Substitutions in an antibody against UPF0250 protein Alvin_2866

The target is the bacterial UPF0250 protein Alvin_2866: MSDQTETLMTFPCRFAVKAMGPAGRGLEAVVVEIVSRHAEGVDETAISVRESRGGKWIAVTLTFEAHSKPQLDAIYQELSAHELVAWAL

The starting antibody Fv, numbered sequentially along each chain: VH: QVQLQQPGSELVRPGASVKLSCKASGYTLTGKEIHWVKQRPGQGLEWIGNIFSSNGDTNYNEKFKRKATLTVDTSSNTAYMELSSLTSEDSAVYFCTVRSLAYWGQGTSVTVSS VL: DVVMTQTPLSLPVSLGDQASISCRSSQSLVDSDGSSRLHWYLQKPGQSPKLLIYKVSIRLSGVPDRFSGSGSGTDFTLKISRVEAEDLGVYFCSQDLTDPITFGGGTKLEIK

The two are predicted to dock like this:
């Protein structure tokens, strides 16, 4: 195989962002809104939600088409700043 | 810029307790998860646990459940870890971290000396 | 607990060399979304660890493109295509799929 093959993302690609925060506070909508500010054609039904730590917390995963590293960085910057997002990575 | 300020060192006696601070600037701890990590020379990194600042919920590594107590004071934007019943095994550098271990304080070197 | 095994423990290099660091987990790190929750840190002498790469291959902002990560499941590799002096230090892999969060034992990248 080519020695120049890197493990870098090749854009465009399907990318899943995951954010965790308190249940019942609308974190799902926050994730969709933030990602939609930076990405076109976000399918709101491509969201999944799992309960964590006894149901008080949720992990929200939204899969979308990512087009660049700066786009991903901007999404994570906004997620990490939002008060309902305990962490995102 | 996110900065997590920790005191550089603490010298403590065996059997005592110490409360380590982690003050955030450029980053609001409200609603955030704060983690703590121990590093001894030659032992690598050990995750101690985390605290959710919104309600004080904690999750501890079983190894540290009877050693460490995590708290957070959102009004001062400061997280704390108290280590109790100190022994020489507790001599280490202790880091606070935020954003899924992406941003780390510079660590507090705790020395337990008899 | 998920055990993270790094090899080598020490990796002496000359500046400009390629470096390759291995991390193996005792369990699969694949999350429900298909991504693997394996992350790489660099701790330079006298400093705290800094996140370099998250979820196997995604560089944090500001990390040079000479760093690349690969792997899946339980076997992961960090490569540095041309080592520079600023790259020297101890590299750790970590997993955050399963509590407790666990780290590899570290690989010291140092000058021959």
């Amino acid at each position: 195989m080519s020695d120049q093959t890197e493990t870098l993302m090749t854009f465009p690609c399907r990318f899943a962002v995951k954010a965790m925060g308190p249940a019942g506070r609308g974190l799902e909508a926050v994730v969709v809104e933030i990602v939609s500010r930076h990405a076109e054609g976000v399918d709101e039904t491509a969201i999944s939600v799992r309960e964590s730590r006894g149901g008080k917390w949720i992990a929200v995963t939204l899969t979308f088409e990512a087009h660049s590293k700066p786009q991903l960085d901007a999404i994570y910057q906004e997620l990490s700043a939002h008060e309902l997002v305990a962490w995102a990575l | 810029q996110v900065q997590l300020q920790q005191p550089g060192s603490e010298l403590v006696r065996p059997g005592a307790s110490v409360k380590l601070s982690c003050k955030a600037s450029g980053y609001t701890l409200t609603g955030k998860e704060i983690h703590w990590v121990k590093q001894r020379p030659g032992q690598g990194l050990e995750w101690i646990g985390n605290i959710f600042s919104s309600n004080g919920d904690t999750n501890y590594n079983e190894k540290f459940k009877r050693k460490a107590t995590l708290t957070v004071d959102t009004s001062s934007n400061t997280a704390y870890m108290e280590l109790s019943s100190l022994t020489s095994e507790d001599s280490a550098v202790y880091f606070c971290t935020v954003r899924s271990l992406a941003y780390w304080g510079q660590g507090t070197s705790v020395t337990v000396s008899s | 607990d998920v055990v993270m095994t790094q090899t080598p423990l020490s990796l002496p290099v000359s500046l400009g060399d390629q470096a390759s660091i291995s991390c193996r987990s005792s369990q699969s790190l694949v999350d429900s979304d298909g991504s693997s929750r394996l992350h790489w840190y660099l701790q330079k002498p006298g400093q705290s660890p800094k996140l370099l790469i998250y979820k196997v291959s995604i560089r944090l902002s500001g990390v040079p493109d000479r760093f690349s990560g690969s792997g899946s499941g339980t076997d992961f590799t960090l490569k540095i295509s041309r080592v520079e002096a600023e790259d020297l230090g101890v590299y750790f892999c970590s997993q955050d799929l399963t509590d407790p969060i666990t780290f590899g034992g570290g690989t010291k990248l140092e000058i021959k």

All structures and binding effects here are computed predictions, not experimental measurements.

Trial 1. Heavy-chain F52Y/light-chain D31G is expected to reduce affinity sharply. In the starting design, F52 in CDR-H2 packs against target M20, R53 and W57, while D31 in CDR-L1 forms a salt bridge with target K18. The variant has no reliable modelled pose. Glycine cannot keep the charge pair and tyrosine adds a hydroxyl at a packing site, but their effects cannot be separated.

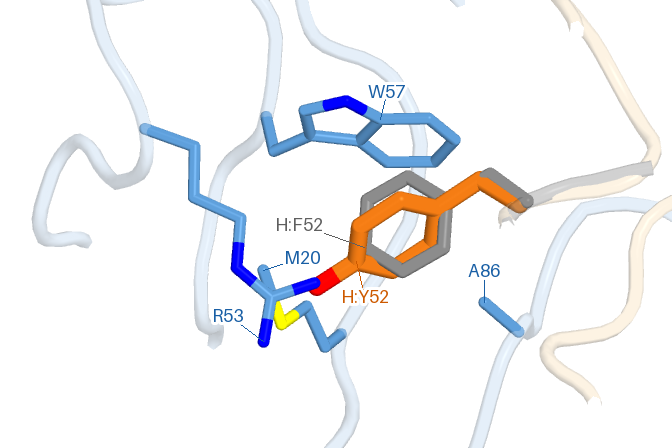
Heavy-chain F52Y near target M20, R53, W57 and A86, with the old side chain gray, the new one orange and target residues blue. These views use one predicted model apiece and draw its polar contacts as dashes; some don't hold up in repeat predictions, and the text doesn't count them.

Trial 2. With heavy-chain E33I, predicted affinity decreases greatly. E33 in CDR-H1 forms a salt bridge with target R53, hydrogen-bonds to and packs against target W87, and pairs its backbone with that of target A86. Isoleucine offers no polar side-chain interactions, which may explain why the complex can no longer be modelled with confidence.

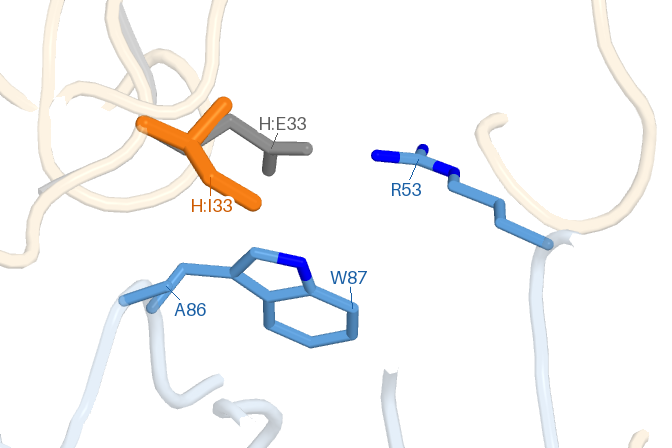
Heavy-chain E33I beside target R53, A86 and W87.

Trial 3. Heavy-chain R99T/light-chain L60I is computed to be highly unfavorable. R99 in CDR-H3 lies against target helix residues Y76 and S80 and hydrogen-bonds to the Y76 backbone, whereas L60 in CDR-L2 only grazes target K69. No dependable pose emerges. Threonine is probably too short to reproduce arginine's contacts, though either substitution could be responsible.

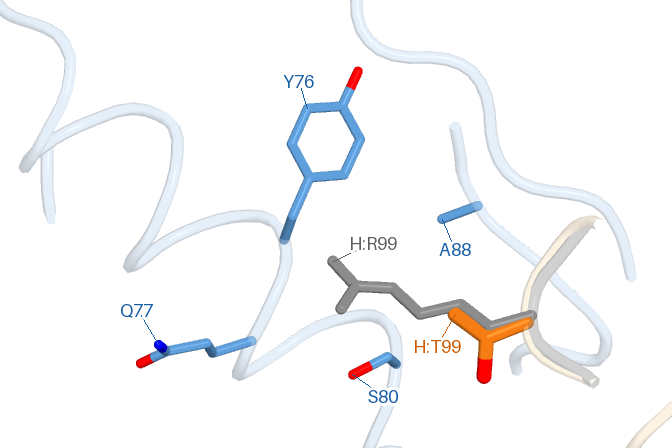
Heavy-chain R99T with target Y76, Q77, S80 and A88.

Trial 4. For light-chain D33G, the predicted effect is strongly negative. D33 in CDR-L1 rests against strand residues A16 and T61 of the target. Glycine removes that side chain and may loosen the loop, either of which could account for the uncertain placement of the antibody.

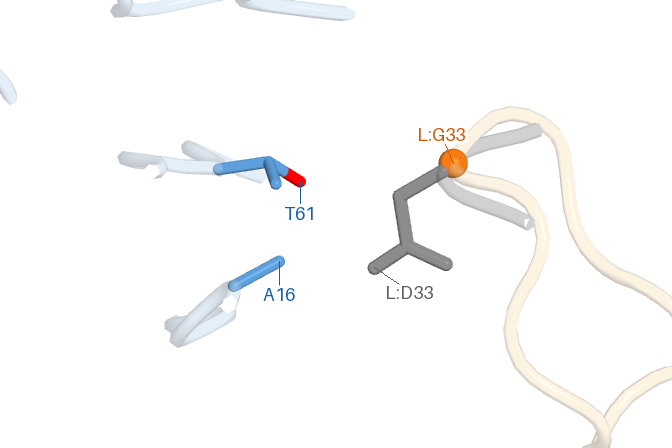
Light-chain D33G next to target A16 and T61.

Trial 5. Predicted affinity decreases steeply with light-chain R37N/H39Y/R59Q. In CDR-L1, R37 sits near the like-charged target K18 and H39 brushes target L89. In CDR-L2, R59 hydrogen-bonds through its backbone to target K69. Removing a positive charge near K18 might seem helpful, yet the variant has no convincing pose, and these contacts do not explain the loss.

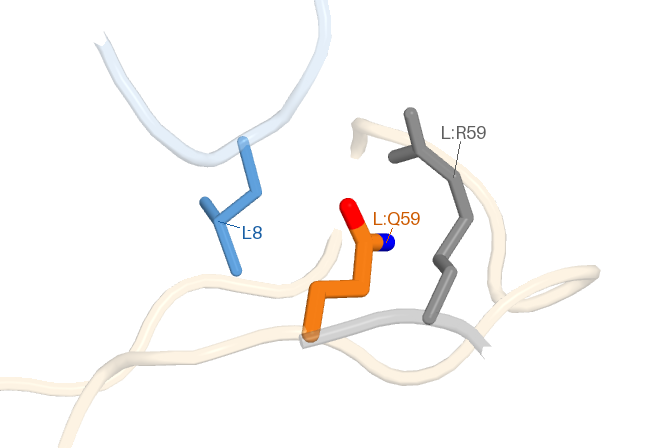
Light-chain R59Q near target L8.

Trial 6. Light-chain Y54V is expected to reduce affinity substantially. Although Y54 belongs to the framework, its ring packs against target Y76 and L89. The variant's binding mode is unresolved, suggesting that valine, though hydrophobic, is too small to cover this surface.

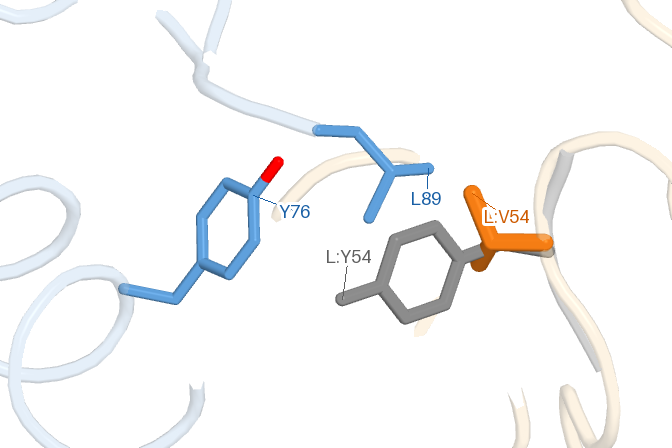
Light-chain Y54V facing target Y76 and L89.

Trial 7. The predicted effect of heavy-chain F52K/D57K with light-chain D31S is severely negative. The substitutions replace the ring on target M20, R53 and W57, the CDR-H2 aspartate that hydrogen-bonds to target W57, and the partner of target K18. No trustworthy pose remains. Together they make the antibody more positive opposite basic target residues, so repulsion is a plausible cause.

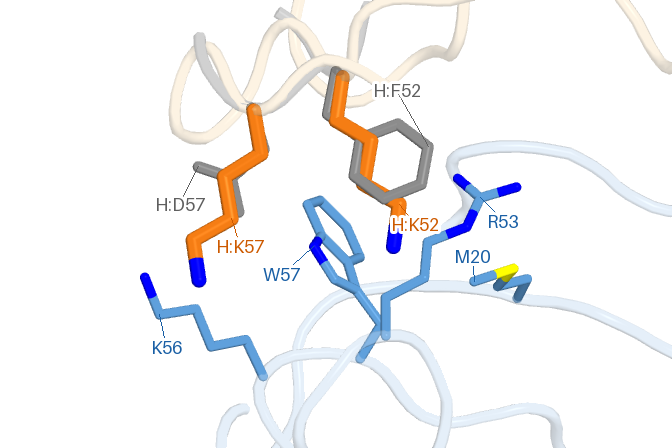
Heavy-chain F52K/D57K among target M20, R53, K56 and W57.

Trial 8. Light-chain Y54S/R59N is computed to be very unfavorable. Serine gives up the aromatic packing on target Y76 and L89, and the model cannot settle on a pose. Loss of the ring may suffice, as in trial 6. The role of R59N is unclear, since the bond to target K69 uses the backbone, which asparagine retains.

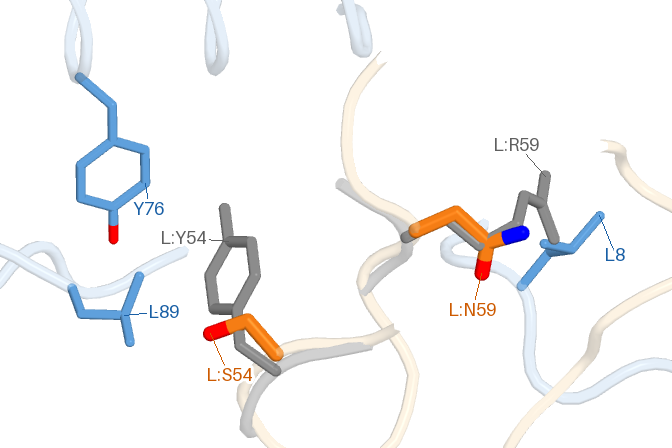
Light-chain Y54S/R59N with target L8, Y76 and L89.

Trial 9. With light-chain S61D, predicted affinity decreases markedly. S61 in CDR-L2 makes only slight contact with target helix residues K69 and D73, yet the variant cannot be positioned reliably. A new carboxylate may be repelled by D73 more than it is attracted to K69.

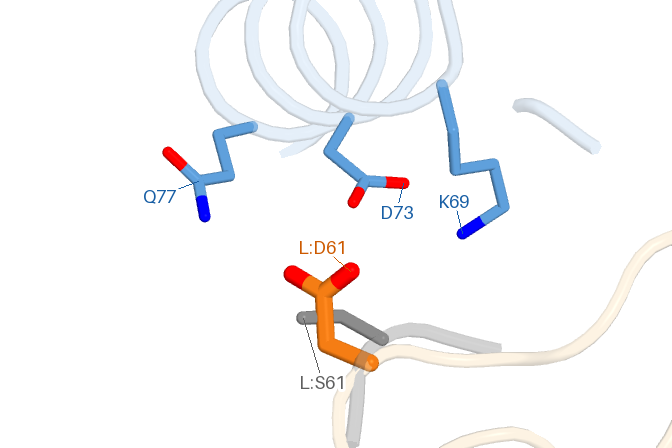
Light-chain S61D near target K69, D73 and Q77.

Trial 10. Light-chain I58W is expected to enhance affinity. I58 in CDR-L2 packs against target M9 and F15. Tryptophan keeps both contacts and also reaches target F11, C13 and L72. Its broad ring appears to fill a hydrophobic patch, formed by loop, strand and helix, that isoleucine only partly covers. This variant becomes the current lead.

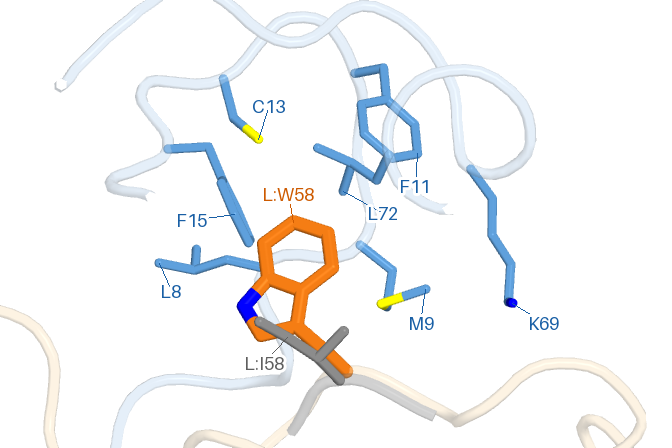
Light-chain I58W amid target M9, F11, C13, F15 and L72.

Trial 11. Heavy-chain F52K/light-chain R59E is expected to reduce affinity greatly relative to the current lead. There, F52 packs against target R53, W57 and A86, and the R59 backbone still bonds to target K69. The variant lacks a credible pose. One substitution trades a ring for a positive charge and the other reverses a charge, but neither is tested alone.

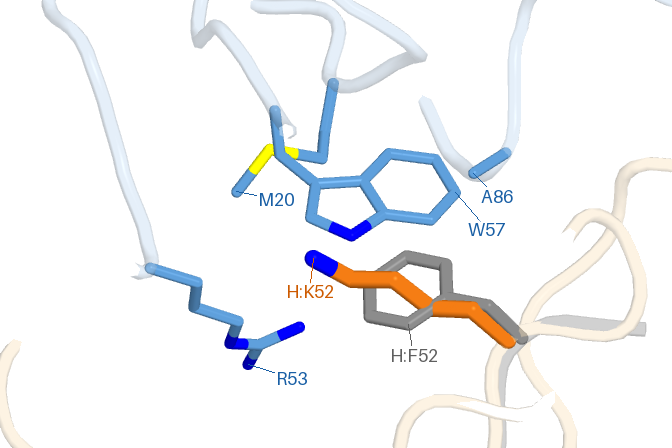
Heavy-chain F52K beside target M20, R53, W57 and A86.

Trial 12. For heavy-chain R99N/light-chain R59E, the predicted effect is strongly negative. In the current lead, R99 packs against target W87 and the R59 backbone bonds to target K69. The variant's pose is uncertain. Sharing R59E with trial 11 casts suspicion on that charge reversal, although the backbone contact offers no clear explanation.

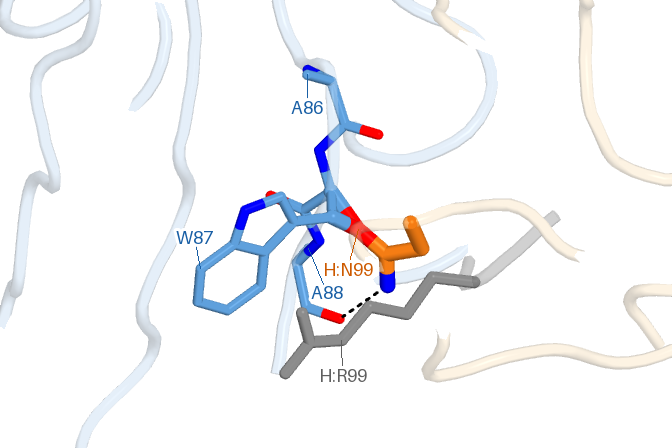
Heavy-chain R99N with target A86, W87 and A88.

Trial 13. Predicted affinity increases with heavy-chain F52K/N55D. K52 keeps the packing on target W57 but gives up that on target R53 and A86. Nearby in CDR-H2, D55 exchanges asparagine's contact with W57 for a salt bridge to target K56. CDR-H3 contacts shift too: R99 leaves target W87 to pack on and hydrogen-bond to target S80, S100 moves from S80 to target L89, and L101 loses its contact with S80. The new charge pair may drive the gain, but it is not isolated. Lysine at position 52 is evidently acceptable in this setting, and both substitutions join the current lead.

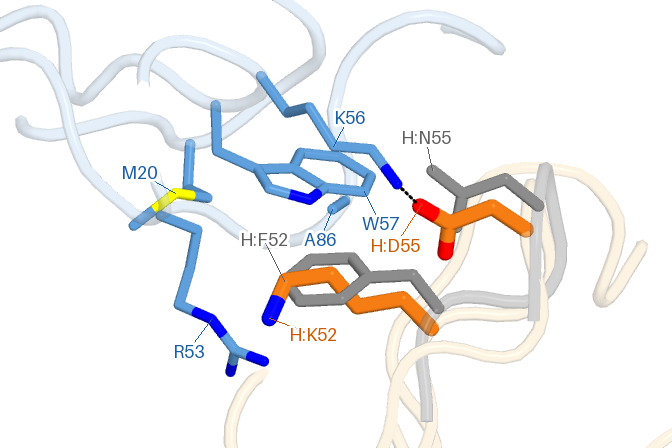
Heavy-chain F52K/N55D around target R53, K56, W57 and A86.

Trial 14. Light-chain W58D is computed to be highly unfavorable. It replaces the ring lying against target M9, F11, C13, F15 and L72 with a small charged group, and no well-defined pose results. Lost packing and the cost of burying a carboxylate are likely reasons, consistent with trial 10.

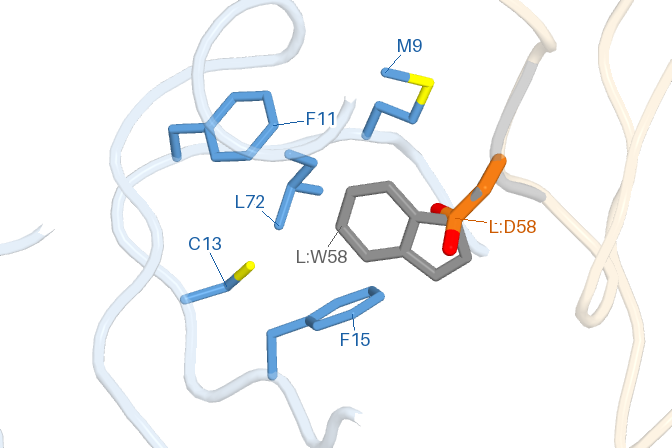
Light-chain W58D against target M9, F11, C13, F15 and L72.

Trial 15. With heavy-chain K32R/light-chain L60F, predicted affinity decreases sharply. K32 in CDR-H1 hydrogen-bonds to the backbone of target S80, H82 and V85, where a helix gives way to a loop, while L60 scarcely meets target K69. The variant cannot be placed with assurance. Arginine's flat guanidinium may fit poorly where lysine's compact amine sits, but L60F could also be responsible, since trial 3 changes that position too.

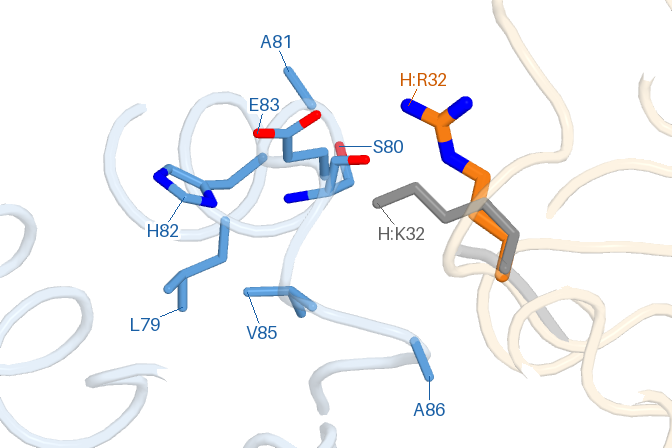
Heavy-chain K32R beside target S80, H82 and V85.

Trial 16. Heavy-chain S54I/R99N with light-chain D96E is computed to be favorable. S54 in CDR-H2 only skims target W57, whereas isoleucine packs against both W57 and target P22. N99 gives up arginine's contacts with target S80 and hydrogen-bonds to the backbone of target A88. Heavy-chain S100 loses its own bond to that backbone and shifts its packing from target L89 to W87. In CDR-L3, position 96 stays peripheral, grazing W87 instead of L89. The added nonpolar packing plausibly helps, though no substitution can be credited alone. R99N is tolerated here, which strengthens the suspicion of R59E in trial 12. All three substitutions are kept.

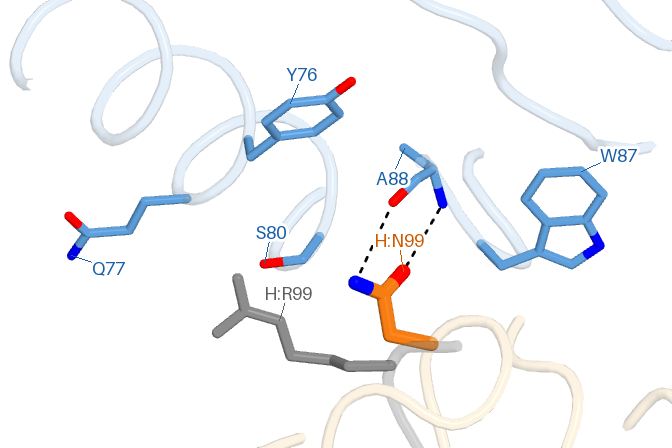
Heavy-chain R99N with target Y76, S80, W87 and A88.

The best design overall comes from trial 16 and carries heavy-chain F52K/S54I/N55D/R99N and light-chain I58W/D96E. Its modelled interface is confident, and its predicted affinity is far above that of the starting design.

Final sequence: VH: QVQLQQPGSELVRPGASVKLSCKASGYTLTGKEIHWVKQRPGQGLEWIGNIKSIDGDTNYNEKFKRKATLTVDTSSNTAYMELSSLTSEDSAVYFCTVNSLAYWGQGTSVTVSS VL: DVVMTQTPLSLPVSLGDQASISCRSSQSLVDSDGSSRLHWYLQKPGQSPKLLIYKVSWRLSGVPDRFSGSGSGTDFTLKISRVEAEDLGVYFCSQELTDPITFGGGTKLEIK

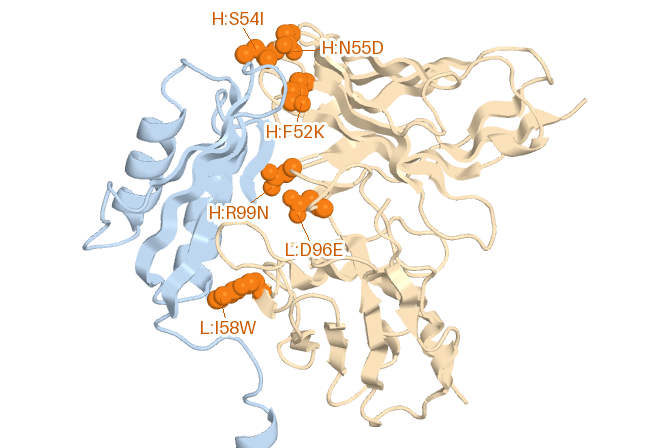
The final complex, with the target pale blue, the antibody pale orange and side chains that differ from the start as orange spheres.

Against this target, the predictions most clearly favor aromatic side chains at two light-chain positions: tryptophan at 58 for the hydrophobic patch around target F15, and tyrosine at 54 for target Y76 and L89. They also favor keeping heavy-chain E33, which engages target A86 and W87, and light-chain D33, which rests on target A16 and T61.

Other preferences rest on combined substitutions and are less certain. Acidic residues suit the target's basic ones, with heavy-chain D55 and D57 pairing with target K56, and light-chain D31 with target K18 and R50. Heavy-chain positions 52 and 54 supply packing for target W57, through lysine and isoleucine, while heavy-chain K32 and N99 provide hydrogen bonds to the target backbone.

The predictions disfavor small replacements at light-chain 33, 54 and 58, aspartate at light-chain 61, and loss of the heavy-chain glutamate at 33. Light-chain R59 and L60 are best left alone, since every variant that changes either fares much worse, although always alongside other substitutions.